# Nanobody mutations against Luteipulveratus 3-hydroxyacyl-CoA dehydrogenase

Target, possibly a single domain of the enzyme: MDFRRPDADPYFGPQATGRADLPDPTAWARQVLAATLESISGARAPHQLTRCMTADVHARVVRRHRVSQRRGAAVQRTQVRRLRVDEPVDGVAEVAAVVVLDERVRAVAMRLNGADGRWLVTELVIG

Starting nanobody: QVQLQESGGGLVQPGGSLRLSCAASGTDVSANLVGWYRQAPGKERELVASIMHDDLTYYAESVEGRFTISRDNVKNTLYLQMNSLKPEDTAMYYCRDDTRRSWGQGTQVTVSS

Predicted structure:
């Protein structure tokens, strides 16, 4: 008996959470990205995002928040200018966005996975 | 059957206030991503404010500091408190359960001097 069968393992296909119980990924991603940018800029407490992302992603947000806090400067405005979402399989969303952060226009990529009736940010890259 | 019923719209002077309500049935606003959208004549529908699990809120830049979204989980009702209203806030306002992808019928807000 093969202990693990990657081709049949739920890792490789749509997972347990039905789409009816997941929010529209575009609306969800816009809201969480906006809140994440506010946290990175120092305006929002990072603990408000704990349930929106994996621990690794959240830890990176916390580190960037602390850098902004140490600067002591006025909090810079943030903005989500453009956001697109692709759903390659049920329960997975890939997000590409253009944002304003640190007075610069930046590209953002996020990956969302559905689990337990909610989306989670599992990857976050800010260019 | 998700049903969302908006109320509280009306005619108001610039600088005035309105409170919109959205009574929900067939869905649980405490568990879902829910929000308010608006559509002015000739424009696309835009997100105004939303609230999700753990009361994480979002506001469009044009309304931040003036509008407050909230919910009453006992009454299963979503609210939008709109203060310091401006003529550009004139629009049909819609409640949406983004989790269930369901819309209300809309309530008109008109701000005119």
């Amino acid at each position: 008996m093969d202990f693990r069968r990657p081709d049949a393992d739920p890792y490789f296909g749509p997972q347990a959470t039905g789409r009816a119980d997941l929010p529209d990924p575009t609306a969800w991603a816009r809201q969480v990205l906006a809140a994440t940018l506010e946290s990175i800029s120092g305006a929002r407490a990072p603990h408000q995002l704990t349930r929106c992302m994996t621990a690794d992603v959240h830890a990176r947000v916390v580190r960037r928040h602390r850098v902004s806090q140490r600067r002591g400067a006025a909090v810079q405005r943030t903005q989500v200018r453009r956001l697109r979402v692709d759903e390659p399989v049920d329960g997975v969303a890939e997000v590409a966005a253009v944002v304003v952060l640190d007075e610069r226009v930046r590209a953002v990529a996020m990956r969302l996975n559905g689990a337990d009736g909610r989306w989670l940010v599992t990857e976050l890259v800010i260019g | 059957q998700v049903q969302l019923q908006e109320s509280g719209g009306g005619l108001v002077q610039p600088g005035g206030s309105l409170r919109l309500s959205c009574a929900a049935s067939g869905t649980d606003v405490s568990a879902n991503l829910v929000g308010w959208y608006r559509q002015a004549p000739g424009k696309e529908r835009e997100l105004v404010a939303s609230i999700m699990h753990d009361d994480l809120t979002y506001y469009a830049e044009s309304v931040e500091g003036r509008f407050t979204i909230s919910r009453d989980n006992v009454k299963n009702t979503l609210y939008l408190q709109m203060n310091s209203l401006k003529p550009e806030d004139t629009a049909m306002y819609y409640c949406r359960d983004d989790t269930r992808r369901s819309w209300g019928q809309g309530t008109q807000v008109t701000v005119s001097s």

The site comprised a target loop (A20 to D24), the following helix carrying A27, W28 and Q31, a second helical stretch around R51, and nearby R44, G117 and R118. Initially, the binder's CDR1 lay against P23, A27 and W28, CDR2 reached Q31 and R51, and CDR3 ran along the loop. Residues are numbered sequentially along each chain, without an antibody numbering scheme.

All structures and binding effects here were computed, so they are plausible estimates rather than measurements. Each trial mutated the reference, meaning the best design up to that point.

## R100Y

Following R100Y in CDR3, the binder was predicted to bind less tightly. The arginine had only grazed target A20, yet the tyrosine variant could not be placed with confidence. So small a contact does not explain the loss.

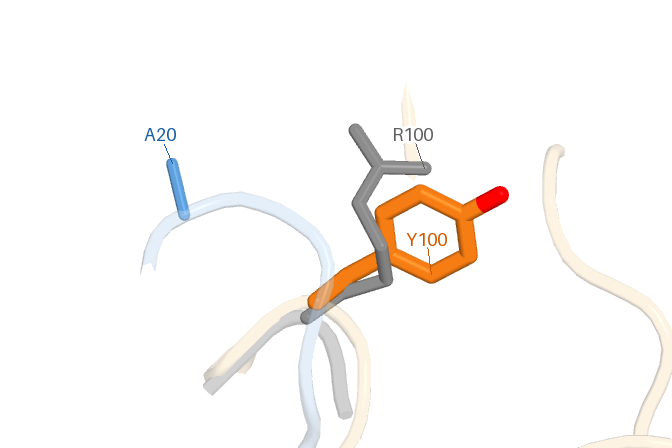
R100Y near target A20, with the old side chain in gray, the new one in orange and target residues in blue. Throughout, dashed lines are the polar contacts of just the one model drawn; a bond that most other predictions lack is treated as absent in the text.

## L33M

Variant L33M, in CDR1, was modelled as an improved binder and became the reference. Methionine covered the same target residues as leucine: P23, A27 and W28. Its flexible, unbranched chain may have fitted this nonpolar patch more comfortably.

Elsewhere, binder H53, L56 and T99 gained contacts with target R118, L49 and L22, respectively. Binder L56 lost its backbone hydrogen bond to Q31, Y58 its contact with A34, and R96 its salt bridge to D24.

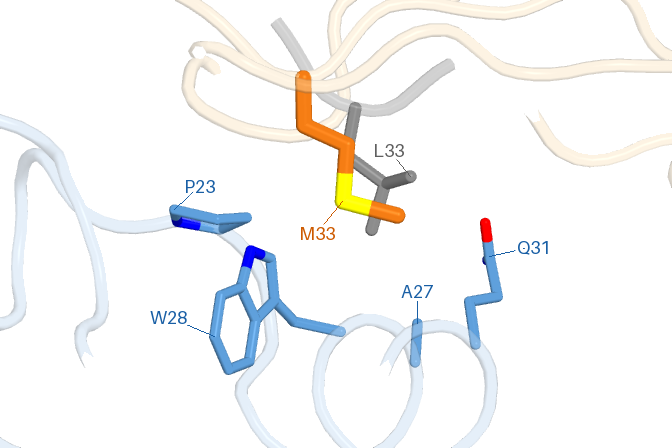
L33M with target P23, A27, W28 and Q31.

## T99S

The model indicated that T99S greatly weakened the interface. This CDR3 threonine had rested on target D21 and L22, and serine left no reliable pose. Losing a methyl group may have left too little side chain to meet the loop.

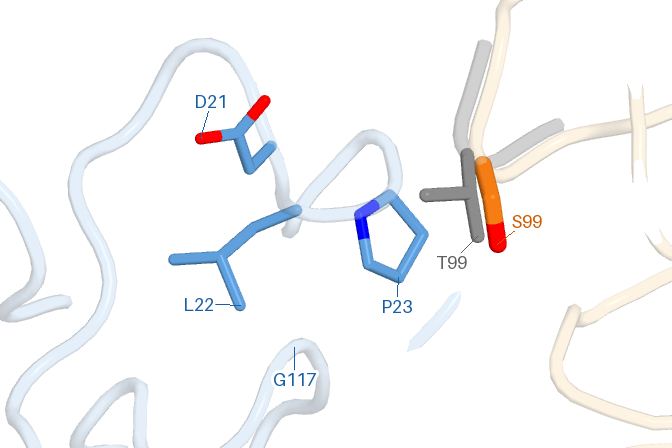
T99S with target D21, L22, P23 and G117.

## M33F

With M33F, binding was expected to be weaker. Methionine had lain against target P23, A27 and W28, whereas the phenylalanine variant had no convincing placement. A rigid ring was probably harder to accommodate, although it was also hydrophobic.

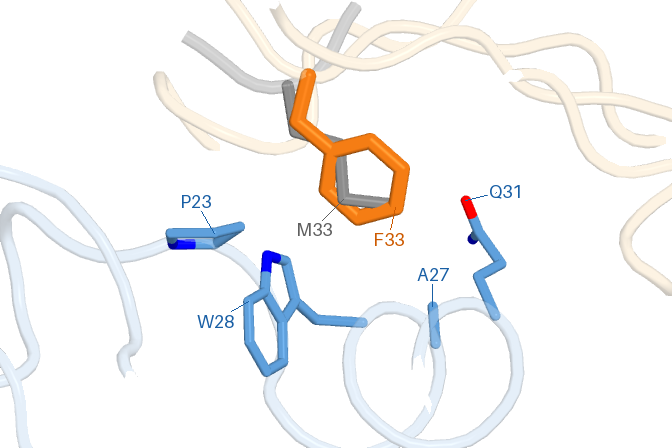
M33F with target P23, A27, W28 and Q31.

## D98Y

D98Y, in CDR3, came out as a poorer binder in the prediction. Aspartate had brushed target P23 and D24. Tyrosine packed against P23 and A27, but neighbouring binder T99 lost touch with target L22, suggesting that the ring disturbed how CDR3 sat.

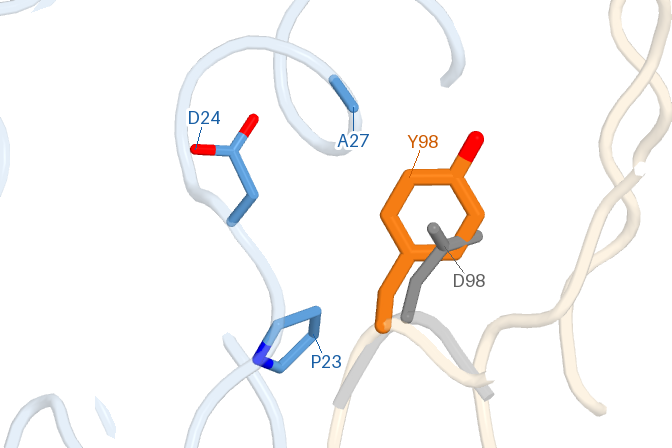
D98Y with target P23, D24 and A27.

## Y58Q

According to the model, Y58Q weakened the interface. Both side chains at this CDR2 position contacted target Q31, so the contacts alone did not explain the drop. The flat ring may have offered a better packing surface than a flexible amide.

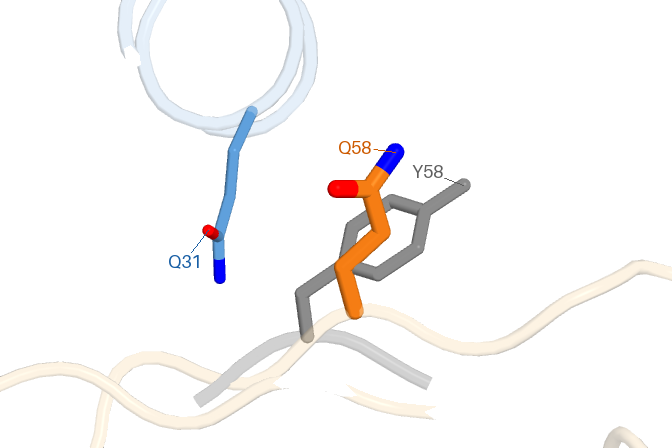
Y58Q with target Q31.

## Y58W

After Y58W, predicted binding fell sharply. Tyrosine's packing on target Q31 gave way to an uncertain pose. Together with Y58Q, this suggested that the position suited a ring of about tyrosine's size, or needed its hydroxyl.

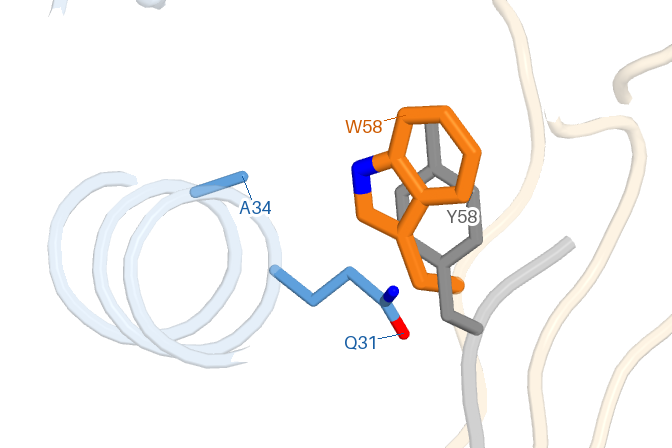
Y58W with target Q31 and A34.

## D98E

Variant D98E was computed to be a better binder and was carried forward. Glutamate kept light contact with target P23 and D24 and also reached A27. Binder M33 and framework L47 gained packing on target Q31, and the T57 backbone formed a hydrogen bond to target R44, while T99 lost its packing on L22. With the charge unchanged, the longer chain may have helped by letting the whole binder settle differently.

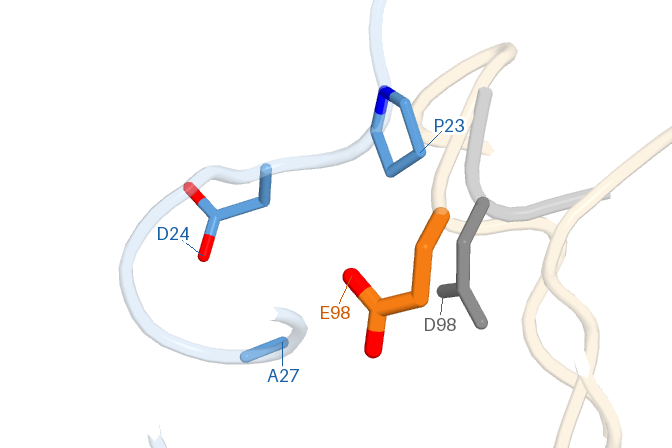
D98E with target P23, D24 and A27.

## L56H

The model had L56H severely weakening the interface. This CDR2 leucine had nestled among target A35, Q48 and L49, and histidine yielded no dependable pose. A polar ring probably suited this largely nonpolar spot poorly.

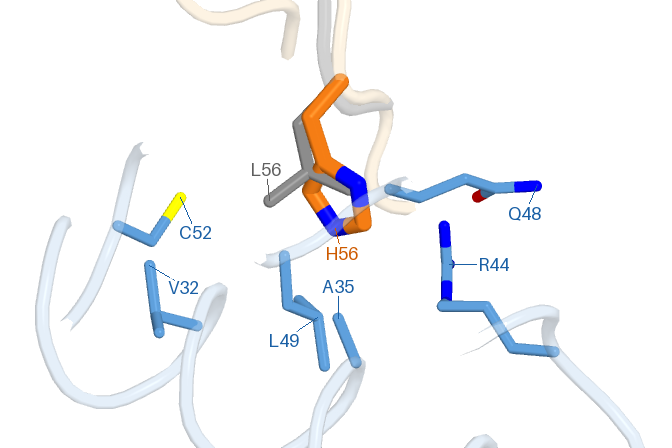
L56H laid onto the earlier design's pose, with target V32, A35, R44, Q48, L49 and C52.

## D54G

Following D54G in CDR2, the binder was expected to bind more tightly, and it became the reference. Aspartate had packed on target R51, which glycine only skimmed. The contacts did not explain the gain, particularly as an acid beside arginine is usually favorable. Glycine may have eased the CDR2 turn.

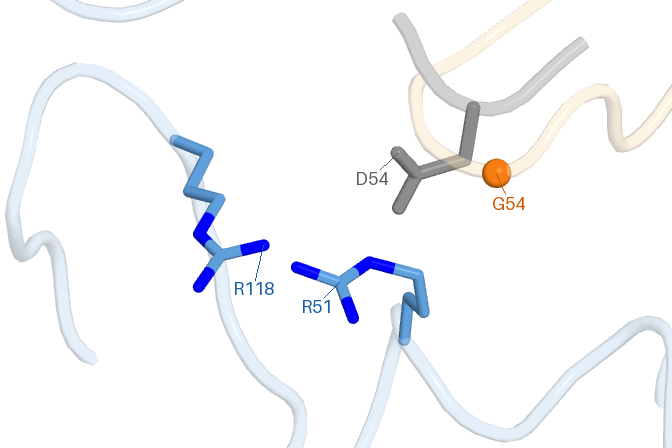
D54G with target R51 and R118.

## L56Y

L56Y was modelled as a badly compromised binder. Leucine had by then been touching target A35, Q48, L49 and C52, but the tyrosine variant found no trustworthy position. Both rings tried here fared poorly, pointing to a space shaped for a compact aliphatic side chain.

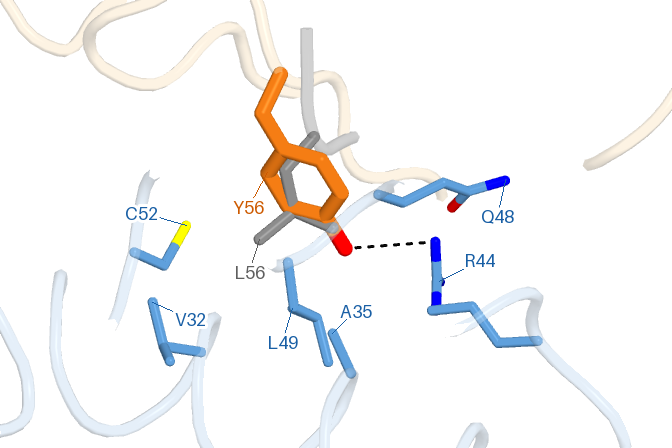
L56Y with target V32, A35, R44, Q48, L49 and C52.

## M33I

In the model, M33I weakened the interface substantially. Methionine had spanned target P23, A27, W28 and Q31, while isoleucine left the complex poorly defined. Since leucine had been workable, branching next to the backbone was a likelier problem than size.

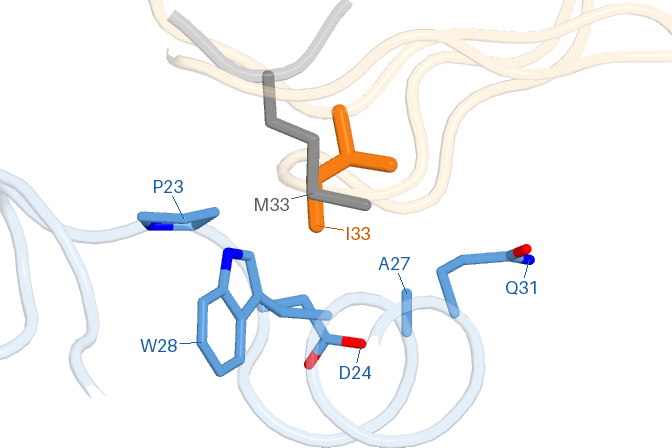
M33I with target P23, D24, A27, W28 and Q31.

## R100L

With R100L, the binder was predicted to hold the target less tightly. Arginine had marginal contact with target D21, and leucine made no consistent contact. Both replacements here removed a positive charge near the acidic target loop, which may explain their shared decline.

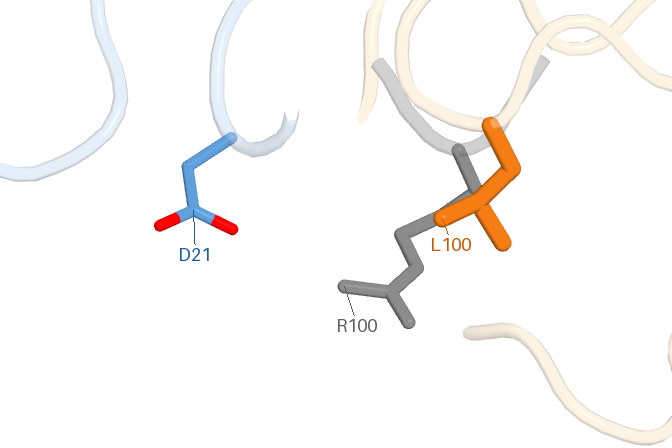
R100L with target D21.

## E98G

Variant E98G was a weaker binder by prediction. Glutamate had lightly touched target L22, P23, D24 and A27, and glycine retained all but A27. The shorter reach or a floppier CDR3 could have been responsible.

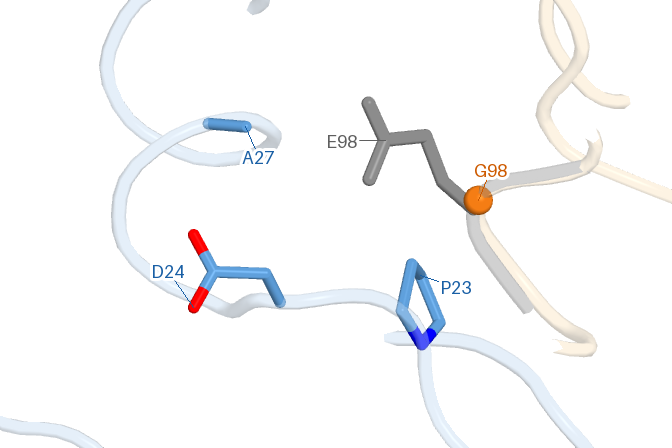
E98G with target P23, D24 and A27.

## M52W

The model suggested that M52W in CDR2 seriously weakened the interface. Methionine had leaned on target W28, and the tryptophan variant could not be positioned reliably. There was probably no room for a second indole against the helix.

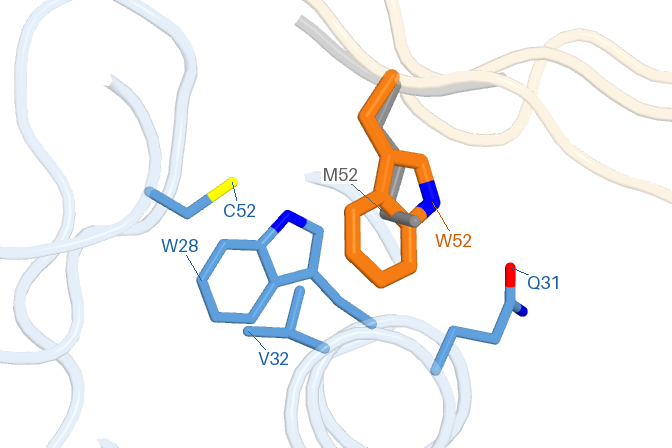
M52W laid onto the earlier design's pose, with target W28, Q31, V32 and C52.

## T99N

Following T99N, tighter binding was predicted, and the mutation was kept. Threonine had by then only glancing contact with target A20 to P23. Asparagine packed against D21, L22 and P23 and hydrogen-bonded to the target backbone at D21 and G117. Its amide apparently reached partners that the shorter threonine and serine could not.

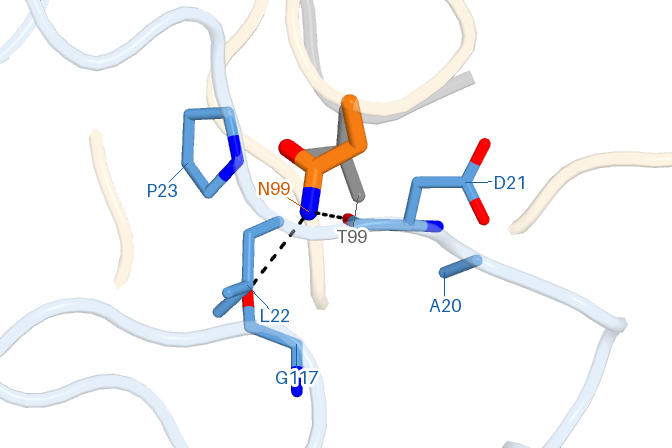
T99N with target A20, D21, L22, P23 and G117.

## S50G

S50G, in CDR2, was computed to be a much poorer binder. Serine had hydrogen-bonded to target Q31, which glycine scarcely reached. Binder M52 gained contacts with target Q31 and V32, and R96 regained its salt bridge to D24. However, binder L56 came away from Q48 and L49, and N99 lost its bond to G117. The serine hydroxyl thus seemed to hold the wider interface in register.

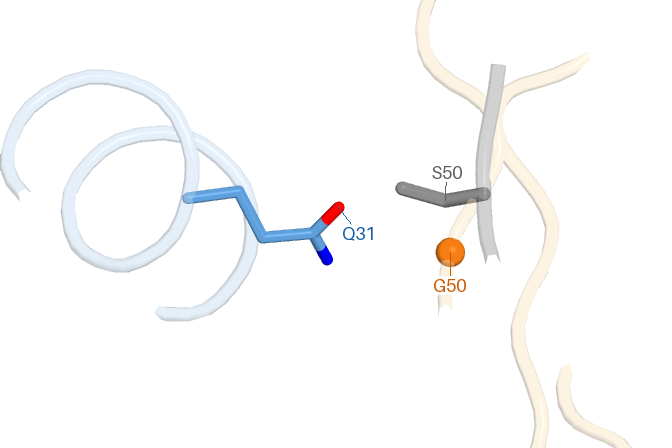
S50G with target Q31.

## Resulting design

The best design carried L33M, D54G, D98E and T99N. It was predicted to bind far better than the starting nanobody, with a confidently modelled interface.

Sequence: QVQLQESGGGLVQPGGSLRLSCAASGTDVSANMVGWYRQAPGKERELVASIMHGDLTYYAESVEGRFTISRDNVKNTLYLQMNSLKPEDTAMYYCRDENRRSWGQGTQVTVSS

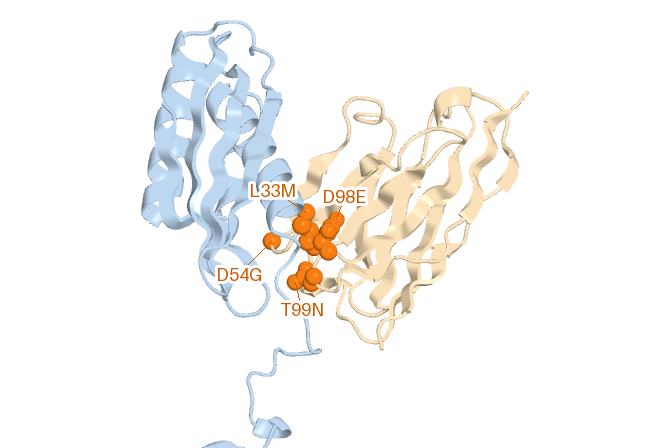
The whole final complex, with the target in pale blue, the binder in pale orange and side chains that differ from the start as orange spheres.

## What the predictions favored

On the target's helices, the predictions favored closely fitted side chains: flexible methionine at binder position 33 over P23, A27, W28 and Q31, and leucine at 56 against A35, Q48 and L49. Target Q31 was central, hydrogen-bonding with binder S50 and packing against M33, L47 and Y58. Binder H53 and the T57 backbone bonded to target arginines but were never varied. Glycine was preferred to aspartate at 54.

Along the target loop, the predictions favored asparagine at binder position 99, bridging the backbones of D21 and G117. Arginine was preferred at 100, and glutamate at 98, whose backbone bonded to that of target D24 despite their like charges.

The changes to avoid, on these predictions, were new or larger rings at binder positions 33, 52, 56, 58, 98 and 100, isoleucine at 33, glutamine at 58, leucine at 100, and shortened side chains at 50, 98 and 99.